Substitutions in an antibody Fv directed at IscX

The target is the Fe-S cluster assembly protein IscX from Bacteroidota.

Target sequence: MNHFEPPIKWSDHEDVAMALYEKFGDDFTEAKIYRIRFTELIDWVLSLPNFEGTREQANEGHLEQIQAKWVYEWRDNQ

Starting Fv, numbered sequentially along each chain: VH: QVQLVQSGAEVKKPGASVKVSCKAFGYTFTNYLIHWVRQAPGQGLEWVGWIDFNSGETNYAQKFQGRVTMTRDTSISTAYMELSRLRSDDTAVYYCARLIVANEDEHIWGQGTMVTVSS VL: DIQMTQSPSSVSASVGDRVTIACRASESTIVILNWYQQRPGKAPQLLIYAASLLKSGVPSRFSGSGSGTDFTLTINSLQPEDFATYYCQQLHDGFYTFGGGTKLEIK

Computed backbone of the complex, before any changes:
């Protein structure tokens, strides 16, 4: 078996979005995802299992792409 | 309140370079992208690129690759856009902006800097 | 990379009219789409983000809709202050692209 999983980073937008969708599920709807404050989104990503990154490494570009991929993930699972 | 203040108008000859500054007041740039958008007289908006103020990472529109350089000085909360090998069709108002989608109340544009390129 | 085609390029309308402006992306991808209003001599101002969400303080006569490649901005019951140029703008993979603009003029 694999003896470790590679960490996920701020630039891994799809992997981060999949983890957020897994954590929050269907009740965290597309509209809620678009209305997140970025300070909240940062906290949620930093708390994901296997995430490697710092608050200082988060930028609006990463956060916007994660948000968009999370909406896509939510849509794909309806 | 948060404000972006740009350097003054510039007149340049073809072949020269121009460097426009954008200073932030009332805000730390550590987690923000600063965008540059230009608008030729009577024309539409054209995205030039962004700089991550914290890391210095940049992303440029393909049209400007090789002619634009964006930098920042974190000690004075200032971003810069330099455009080289100027030609007459670079004449435009150049804006710096914070284009935050998820936190729309922080959406801020500088006042614009007119750059005129003429012989 | 992604081209944004905005139509019409201009429209003449009267106060009280309903106006619809269209924006089409060249690729069918997940696109964050915003709408901006620009008055003459001023910087653009955000009206709508994420295709349909009104920025705080924007009147409810503005609405946005669409997904995929086709997006619209609708102004119901046009007011004198609404005569401006409107731009769509998309974000994809860290690249930003504006539409060509729609100038809304008083008839």
């Amino acid at each position: 078996m694999n003896h470790f999983e590679p960490p996920i980073k701020w630039s891994d937008h799809e992997d981060v979005a999949m983890a957020l969708y897994e954590k929050f599920g269907d009740d965290f709807t597309e509209a809620k995802i678009y209305r997140i404050r970025f300070t909240e989104l940062i906290d949620w990503v930093l708390s994901l299992p296997n995430f490697e990154g710092t608050r200082e490494q988060a930028n609006e570009g990463h956060l916007e792409q994660i948000q968009a991929k999370w909406v896509y993930e939510w849509r794909d699972n309806q | 309140q948060v404000q972006l203040v740009q350097s003054g108008a510039e007149v340049k000859k073809p072949g020269a370079s121009v460097k426009v500054s954008c200073k932030a007041f009332g805000y730390t740039f550590t987690n923000y992208l600063i965008h540059w958008v230009r608008q030729a007289p009577g024309q539409g908006l054209e995205w030039v690129g962004w700089i991550d103020f914290n890391s210095g990472e940049t992303n440029y529109a393909q049209k400007f690759q090789g002619r634009v350089t964006m930098t920042r000085d974190t000690s004075i909360s200032t971003a810069y856009m330099e455009l080289s090998r100027l030609r007459s069709d670079d004449t435009a108002v150049y804006y710096c902006a914070r284009l935050i989608v998820a936190n729309e109340d922080e959406h801020i544009w500088g006042q614009g800097t007119m750059v005129t390129v003429s012989s | 990379d992604i081209q944004m085609t905005q139509s019409p390029s201009s429209v003449s309308a009267s106060v009280g009219d309903r106006v619809t402006i269209a924006c089409r992306a060249s690729e069918s991808t997940i696109v964050i789409l915003n709408w901006y209003q620009q008055r003459p001599g001023k910087a653009p101002q955000l009206l709508i983000y994420a295709a349909s969400l009104l920025k705080s303080g924007v009147p409810s006569r503005f609405s946005g809709s669409g997904s995929g490649t086709d997006f619209t901005l609708t102004i119901n019951s046009l007011q004198p202050e609404d005569f401006a140029t409107y731009y769509c703008q998309q974000l994809h993979d860290g690249f930003y692209t504006f539409g060509g603009g729609t100038k809304l003029e008083i008839k």

All structures and binding outcomes described here are computed predictions rather than measurements.

The first trial makes light V31→G in CDR-L1, where the valine has no stable contact with the target. The substitution is expected to enhance affinity, and the variant becomes the baseline, the design against which the next trial is judged. Glycine makes no stable contact either, but heavy N103 gains a hydrogen bond to the backbone of target I36. Any benefit is probably indirect, perhaps because a more flexible loop lets the Fv settle differently.

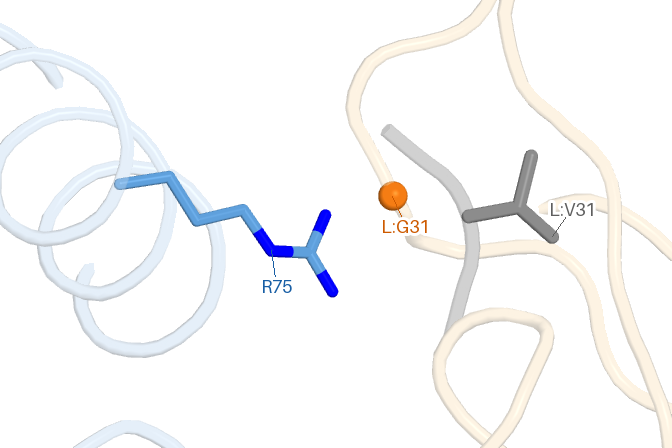
Light V31→G near target R75, with the old side chain in gray, the new residue in orange and the target in blue. Each close-up shows one of several predicted models, with close polar atoms joined by dashes; only those that persist from model to model count as bonds in the text.

Heavy A102→F places an aromatic ring in CDR-H3, where alanine rests against target F38. Computed binding goes down, and the baseline is unchanged. The variant cannot be placed reliably on the target, so there are no contacts to explain why the ring fares poorly in this setting.

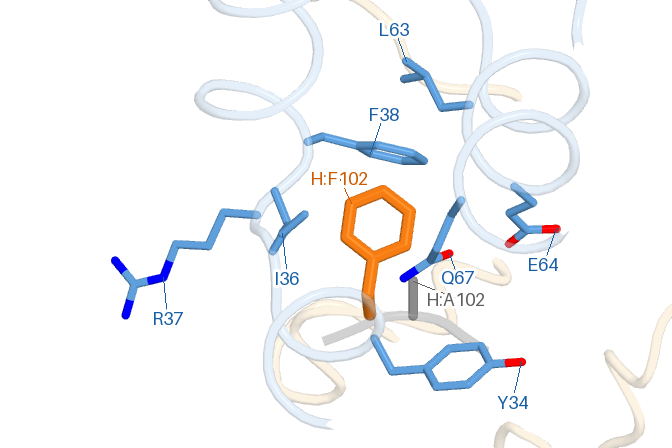
Heavy A102→F among target residues including Y34, F38, E64 and Q67.

In the same loop, heavy R98→F replaces an arginine that forms a salt bridge with target E60. The result is a large predicted loss, so arginine stays. The modelled complex is too uncertain to interpret, but phenylalanine has no positive charge to offer a carboxylate, and the missing salt bridge is the likely cause.

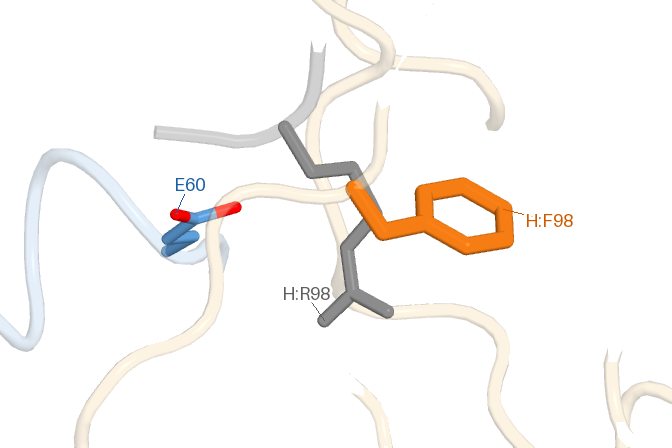
Heavy R98→F beside target E60.

Light H92→D introduces a negative charge into CDR-L3, at a histidine with no consistent target contact. Predicted affinity is about the same, and the substitution is not kept. The aspartate only grazes target Q65, which suggests that neither side chain contributes much in this baseline.

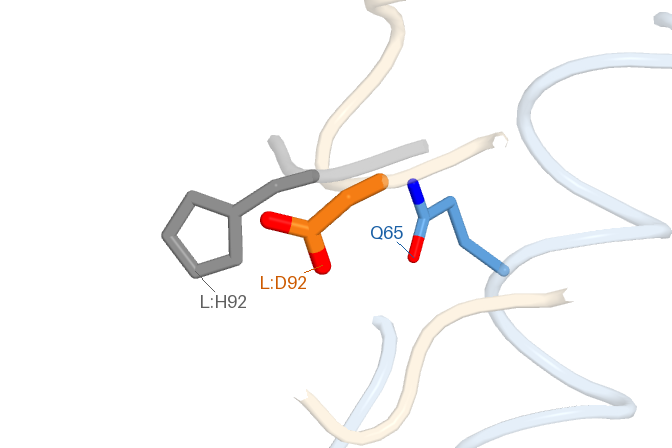
Light H92→D with target Q65.

Heavy N31→R alters a well-connected residue of CDR-H1. The asparagine hydrogen bonds to the backbone of target R55 and A58, lies against A58, and pairs its own backbone with that of target E60. The variant scores below the baseline and is set aside. Arginine retains only the bond to the R55 backbone. Its long, flexible side chain seems to give up the close fit of the short amide without supplying anything in exchange.

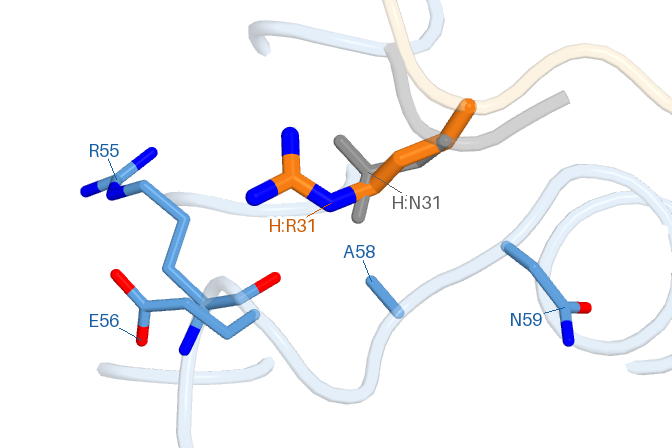
Heavy N31→R with target R55, E56, A58 and N59.

Light L91→S exchanges a CDR-L3 leucine, packed against target Q65, for a small polar residue. This brings a predicted gain and is carried forward. Serine itself hardly meets Q65, but other residues engage: the backbone of light I30 hydrogen bonds to target K69, while light D93 bonds to target H13 and, through its backbone, to Q65. The bond from heavy N103 to target I36 is lost. Removing bulk plausibly lets the light-chain loops sit closer to the target's helices.

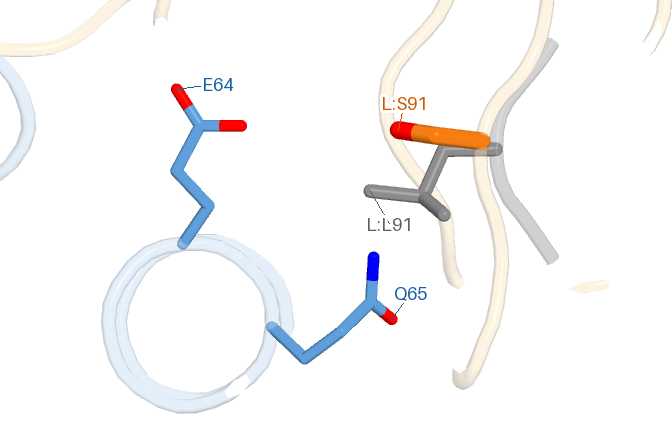
Light L91→S next to target E64 and Q65.

Light H92→D is now tried on the new baseline, in which the histidine lightly brushes target Q65 and K69. Here it is expected to reduce affinity, and histidine is retained. Aspartate keeps only the faint contact with Q65. Light I30 loses its backbone bond to K69, and light Y49 parts from target Y34. A nearby lysine does not guarantee a salt bridge, and the histidine seems to matter more once the surrounding loops are engaged.

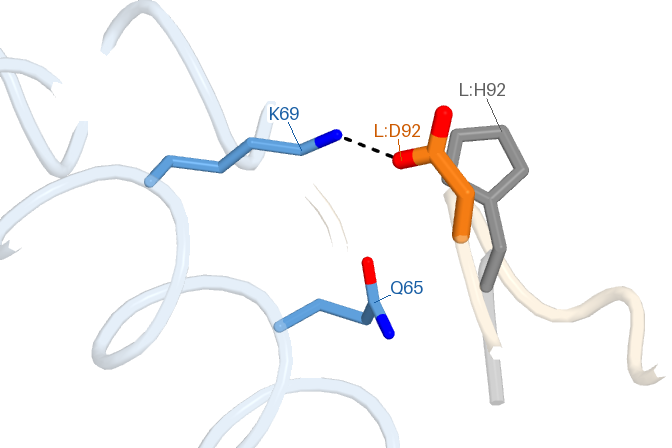
Light H92→D with target Q65 and K69.

Light S91→N puts a somewhat larger polar side chain where serine just reaches target Q65. Computed binding falls, and serine remains. Asparagine makes a hydrogen bond to target E64, but others disappear: those from the heavy A102 backbone to E64, from the light I30 backbone to target K69, and from light D93 to target H13. Like leucine, asparagine may be too large for the close approach that serine allows.

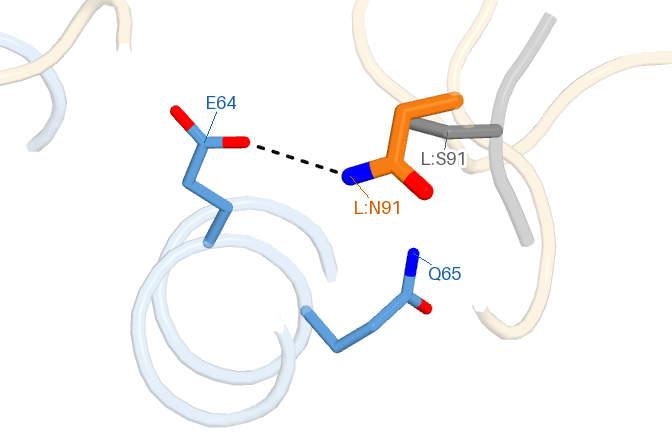
Light S91→N beside target E64 and Q65.

Heavy F29→E, in CDR-H1, trades a ring that lies against target F38 and I42 for a carboxylate. The variant scores above the baseline and takes its place. Glutamate has no lasting contact with the target, yet heavy A102 now packs against target Y34 and the backbone of light S91 bonds to target Q65. Giving up hydrophobic packing would usually be costly, so the ring may have held the Fv in a position less suited to the rest of the interface.

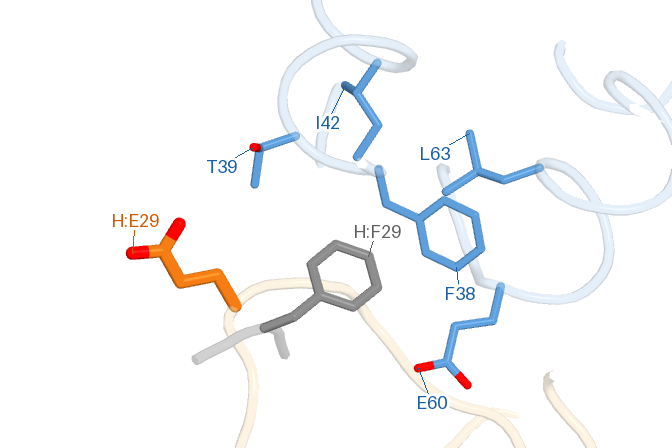
Heavy F29→E with target residues including F38, T39 and I42.

Light Y49→N changes a framework tyrosine that leans on target Y34. A predicted loss follows, and the tyrosine is kept. Asparagine makes no stable contact, and heavy A102 also leaves Y34. Although light S91 gains a hydrogen bond to target E64, the backbone bonds from heavy N31 to target E60 and from heavy V101 to E64 are lost. The ring probably helps to seat both chains, despite lying outside the CDRs.

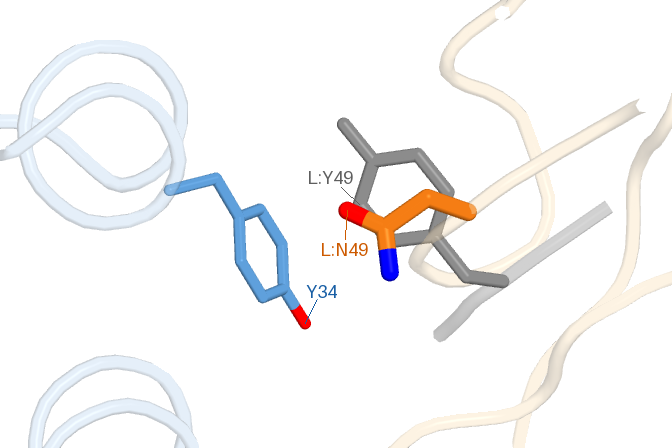
Light Y49→N alongside target Y34.

Light H92→T tests a short, branched, neutral residue in place of the histidine that skims target Q65 and K69. It scores below the baseline and is dropped. Threonine stays in slight contact with Q65 alone. Light I30 loses its bond to K69 and its packing with target Y72, and heavy A102 separates from target Y34, though heavy L33 gains a backbone bond to target E60. The resemblance to the second aspartate trial suggests that the cost comes from removing histidine more than from adding charge.

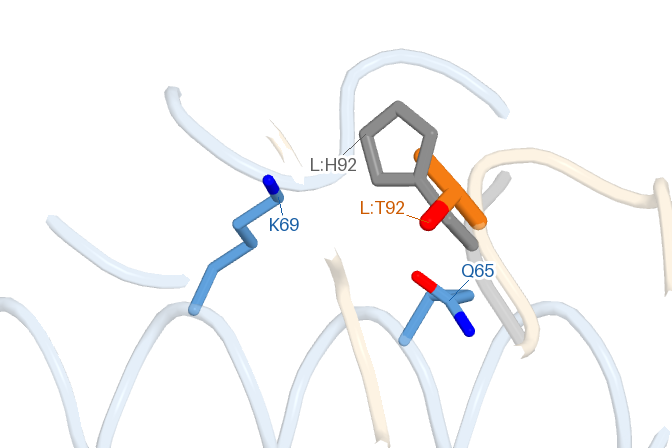
Light H92→T near target Q65 and K69.

Light S91→F installs a bulky ring at the serine whose backbone bonds to target Q65. Computed binding drops steeply, leaving the baseline as it is. The ring packs against target E64 and Q65, light Y96 bonds to E64, and heavy L33 shifts from target N59 to G61 as heavy D52 moves against N59. However, the backbone bond to Q65 is gone, and heavy A102 loses its hold on target Y34 and E64. Leucine, asparagine and phenylalanine all trail serine, which points to size as the constraint.

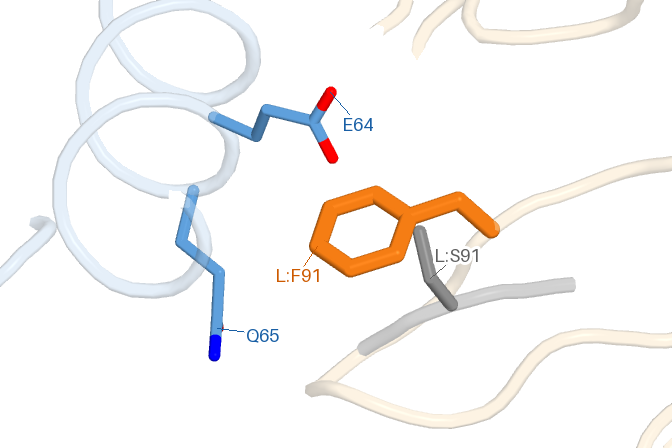
Light S91→F with target E64 and Q65.

Heavy N31→Y replaces an asparagine that now hydrogen bonds to the backbone of target E56 and A58, touches target N59 and shares a backbone bond with target E60. Predicted affinity is essentially unchanged, and asparagine stays. Tyrosine preserves the backbone bond and packs against target F38, I42 and E60. Heavy L33 adds a backbone bond to E60, and light L53 meets target E30. Unlike arginine, tyrosine appears to repay the lost polar contacts with new packing.

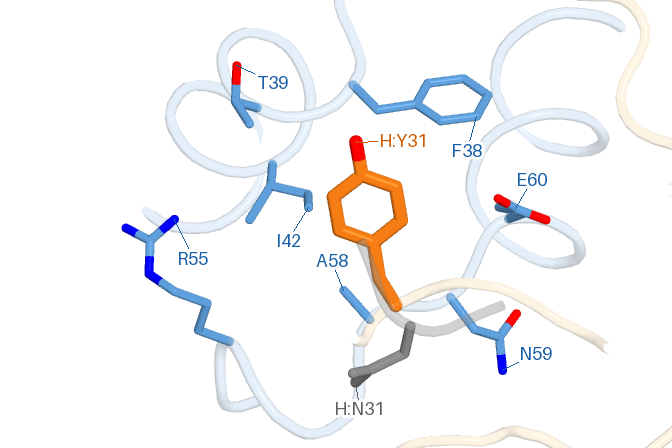
Heavy N31→Y among target residues including F38, I42, A58, N59 and E60.

Heavy I100→K brings a positive charge to a CDR-H3 position where isoleucine nestles against target F38, E60 and E64. The variant scores level with the baseline and is not adopted. Lysine still packs against F38 and E60, and heavy R98 gains packing with E60 as heavy Y32 loses it. Heavy N31 lets go of target E56 and N59. The hydrocarbon stem of lysine may stand in adequately for isoleucine in these surroundings.

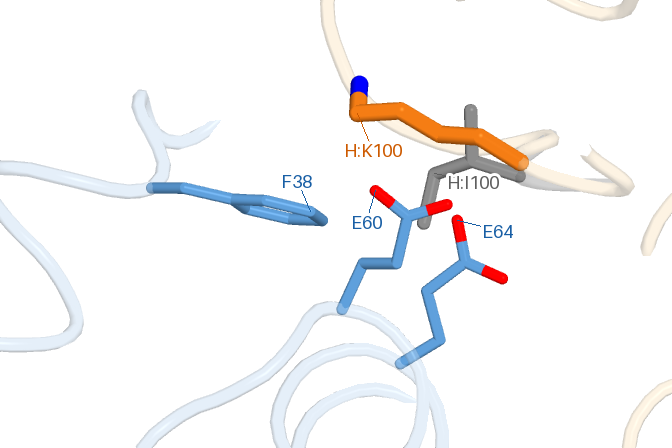
Heavy I100→K with target F38, E60 and E64.

Heavy A102→F is tried again, with the alanine now lying against target Y34 and bonding through its backbone to target E64. This time computed binding goes up, and the substitution joins the baseline. Phenylalanine keeps both interactions and extends its packing to target E64 and Q67, while heavy L33 gains a backbone bond to target E60. In the earlier trial the alanine faced target F38. The substitutions adopted since then seem to have moved this position to a place where a ring fits.

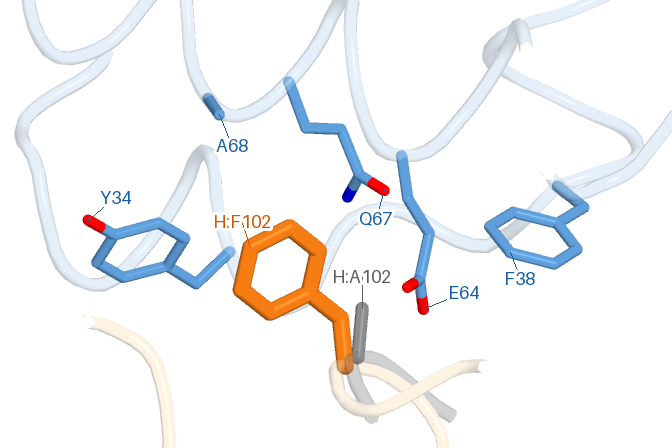
Heavy A102→F with target Y34, F38, E64, Q67 and A68.

Heavy I100→K is repeated with that ring in place and the isoleucine packed against target E60 and E64. It is now expected to reduce affinity, so isoleucine is retained. Lysine touches both glutamates and even forms a salt bridge with E64, and heavy R98 adds packing with E60. Yet heavy T30 leaves target F38, and heavy N31 again loses target E56 and N59. In this baseline the ion pair apparently cannot offset a loosened CDR-H1 and the cost of stripping water from the charges.

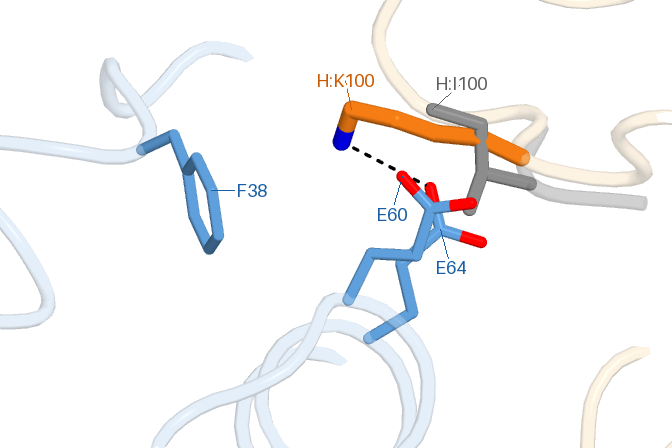
Heavy I100→K near target F38, E60 and E64.

Light I32→F enlarges a CDR-L1 residue that sits against target E64 and A68. The predicted loss is large, and the baseline stands. Phenylalanine contacts only A68, and light S91 loses its backbone bond to target Q65. The rigid ring may fit the helix less well than the branched isoleucine, although these modest contact changes do not fully explain so large an effect.

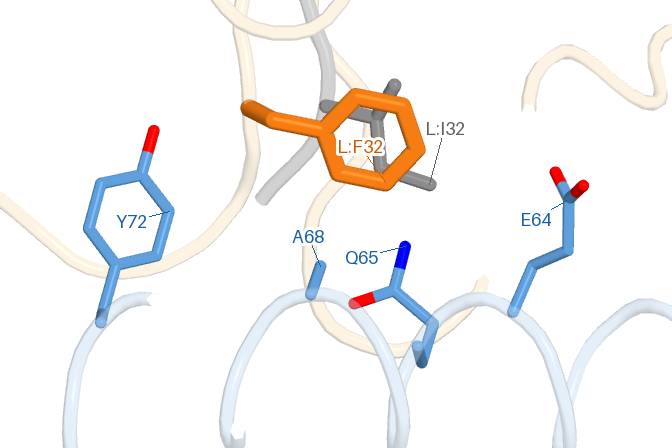
Light I32→F with target E64, Q65, A68 and Y72.

The best design of the series carries light V31→G + light L91→S + heavy F29→E + heavy A102→F. It scores far above the starting Fv, and its interface is modelled with confidence.

Final sequence: VH: QVQLVQSGAEVKKPGASVKVSCKAFGYTETNYLIHWVRQAPGQGLEWVGWIDFNSGETNYAQKFQGRVTMTRDTSISTAYMELSRLRSDDTAVYYCARLIVFNEDEHIWGQGTMVTVSS VL: DIQMTQSPSSVSASVGDRVTIACRASESTIGILNWYQQRPGKAPQLLIYAASLLKSGVPSRFSGSGSGTDFTLTINSLQPEDFATYYCQQSHDGFYTFGGGTKLEIK

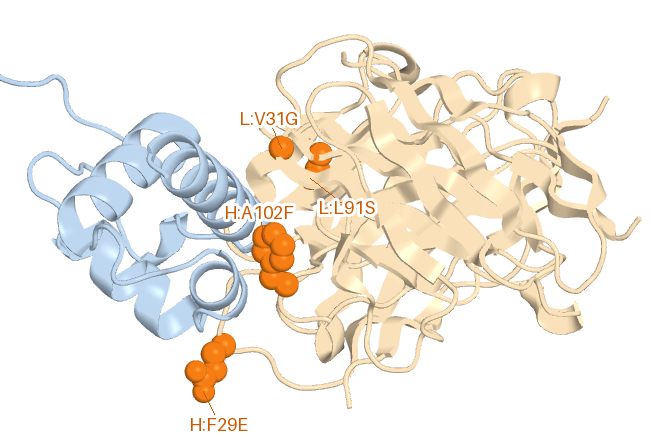
The whole final complex, with IscX in pale blue, the Fv in pale orange and the side chains that differ from the start as orange spheres.

The predictions favor a binder that centers CDR-H3 on target E60 and E64. Arginine at heavy 98 pairs with E60, isoleucine at heavy 100 packs against both glutamates, and the backbones of heavy 101 and 102 bond to E64. Phenylalanine at heavy 102 spans target Y34, E64 and Q67, but is favored only after substitutions elsewhere. In CDR-H1, asparagine at heavy 31 hydrogen bonds to the target backbone at E56 and A58, with tyrosine a comparable alternative where tested. Heavy L33 and D52 meet target N59, and glutamate is preferred to phenylalanine at heavy 29.

On the light chain, the predictions favor small residues that appear to let their neighbors reach the target: glycine at 31 and serine at 91. With these in place, the CDR-L1 backbone bonds to target Y72, and light S91, H92 and D93 bond to target Q65, K69 and H13 respectively. Isoleucine suits light 32, against target E64 and A68, while light A50 and L53 cover target Y34, with tyrosine preferred at light 49 nearby.

The changes to avoid are added bulk at light 91, a phenyl ring at light 32, arginine at heavy 31, lysine at heavy 100 alongside heavy F102, and the removal of heavy R98, light Y49 or light H92. On this target, a new hydrogen bond or salt bridge is not expected to help when it displaces the surrounding network of contacts.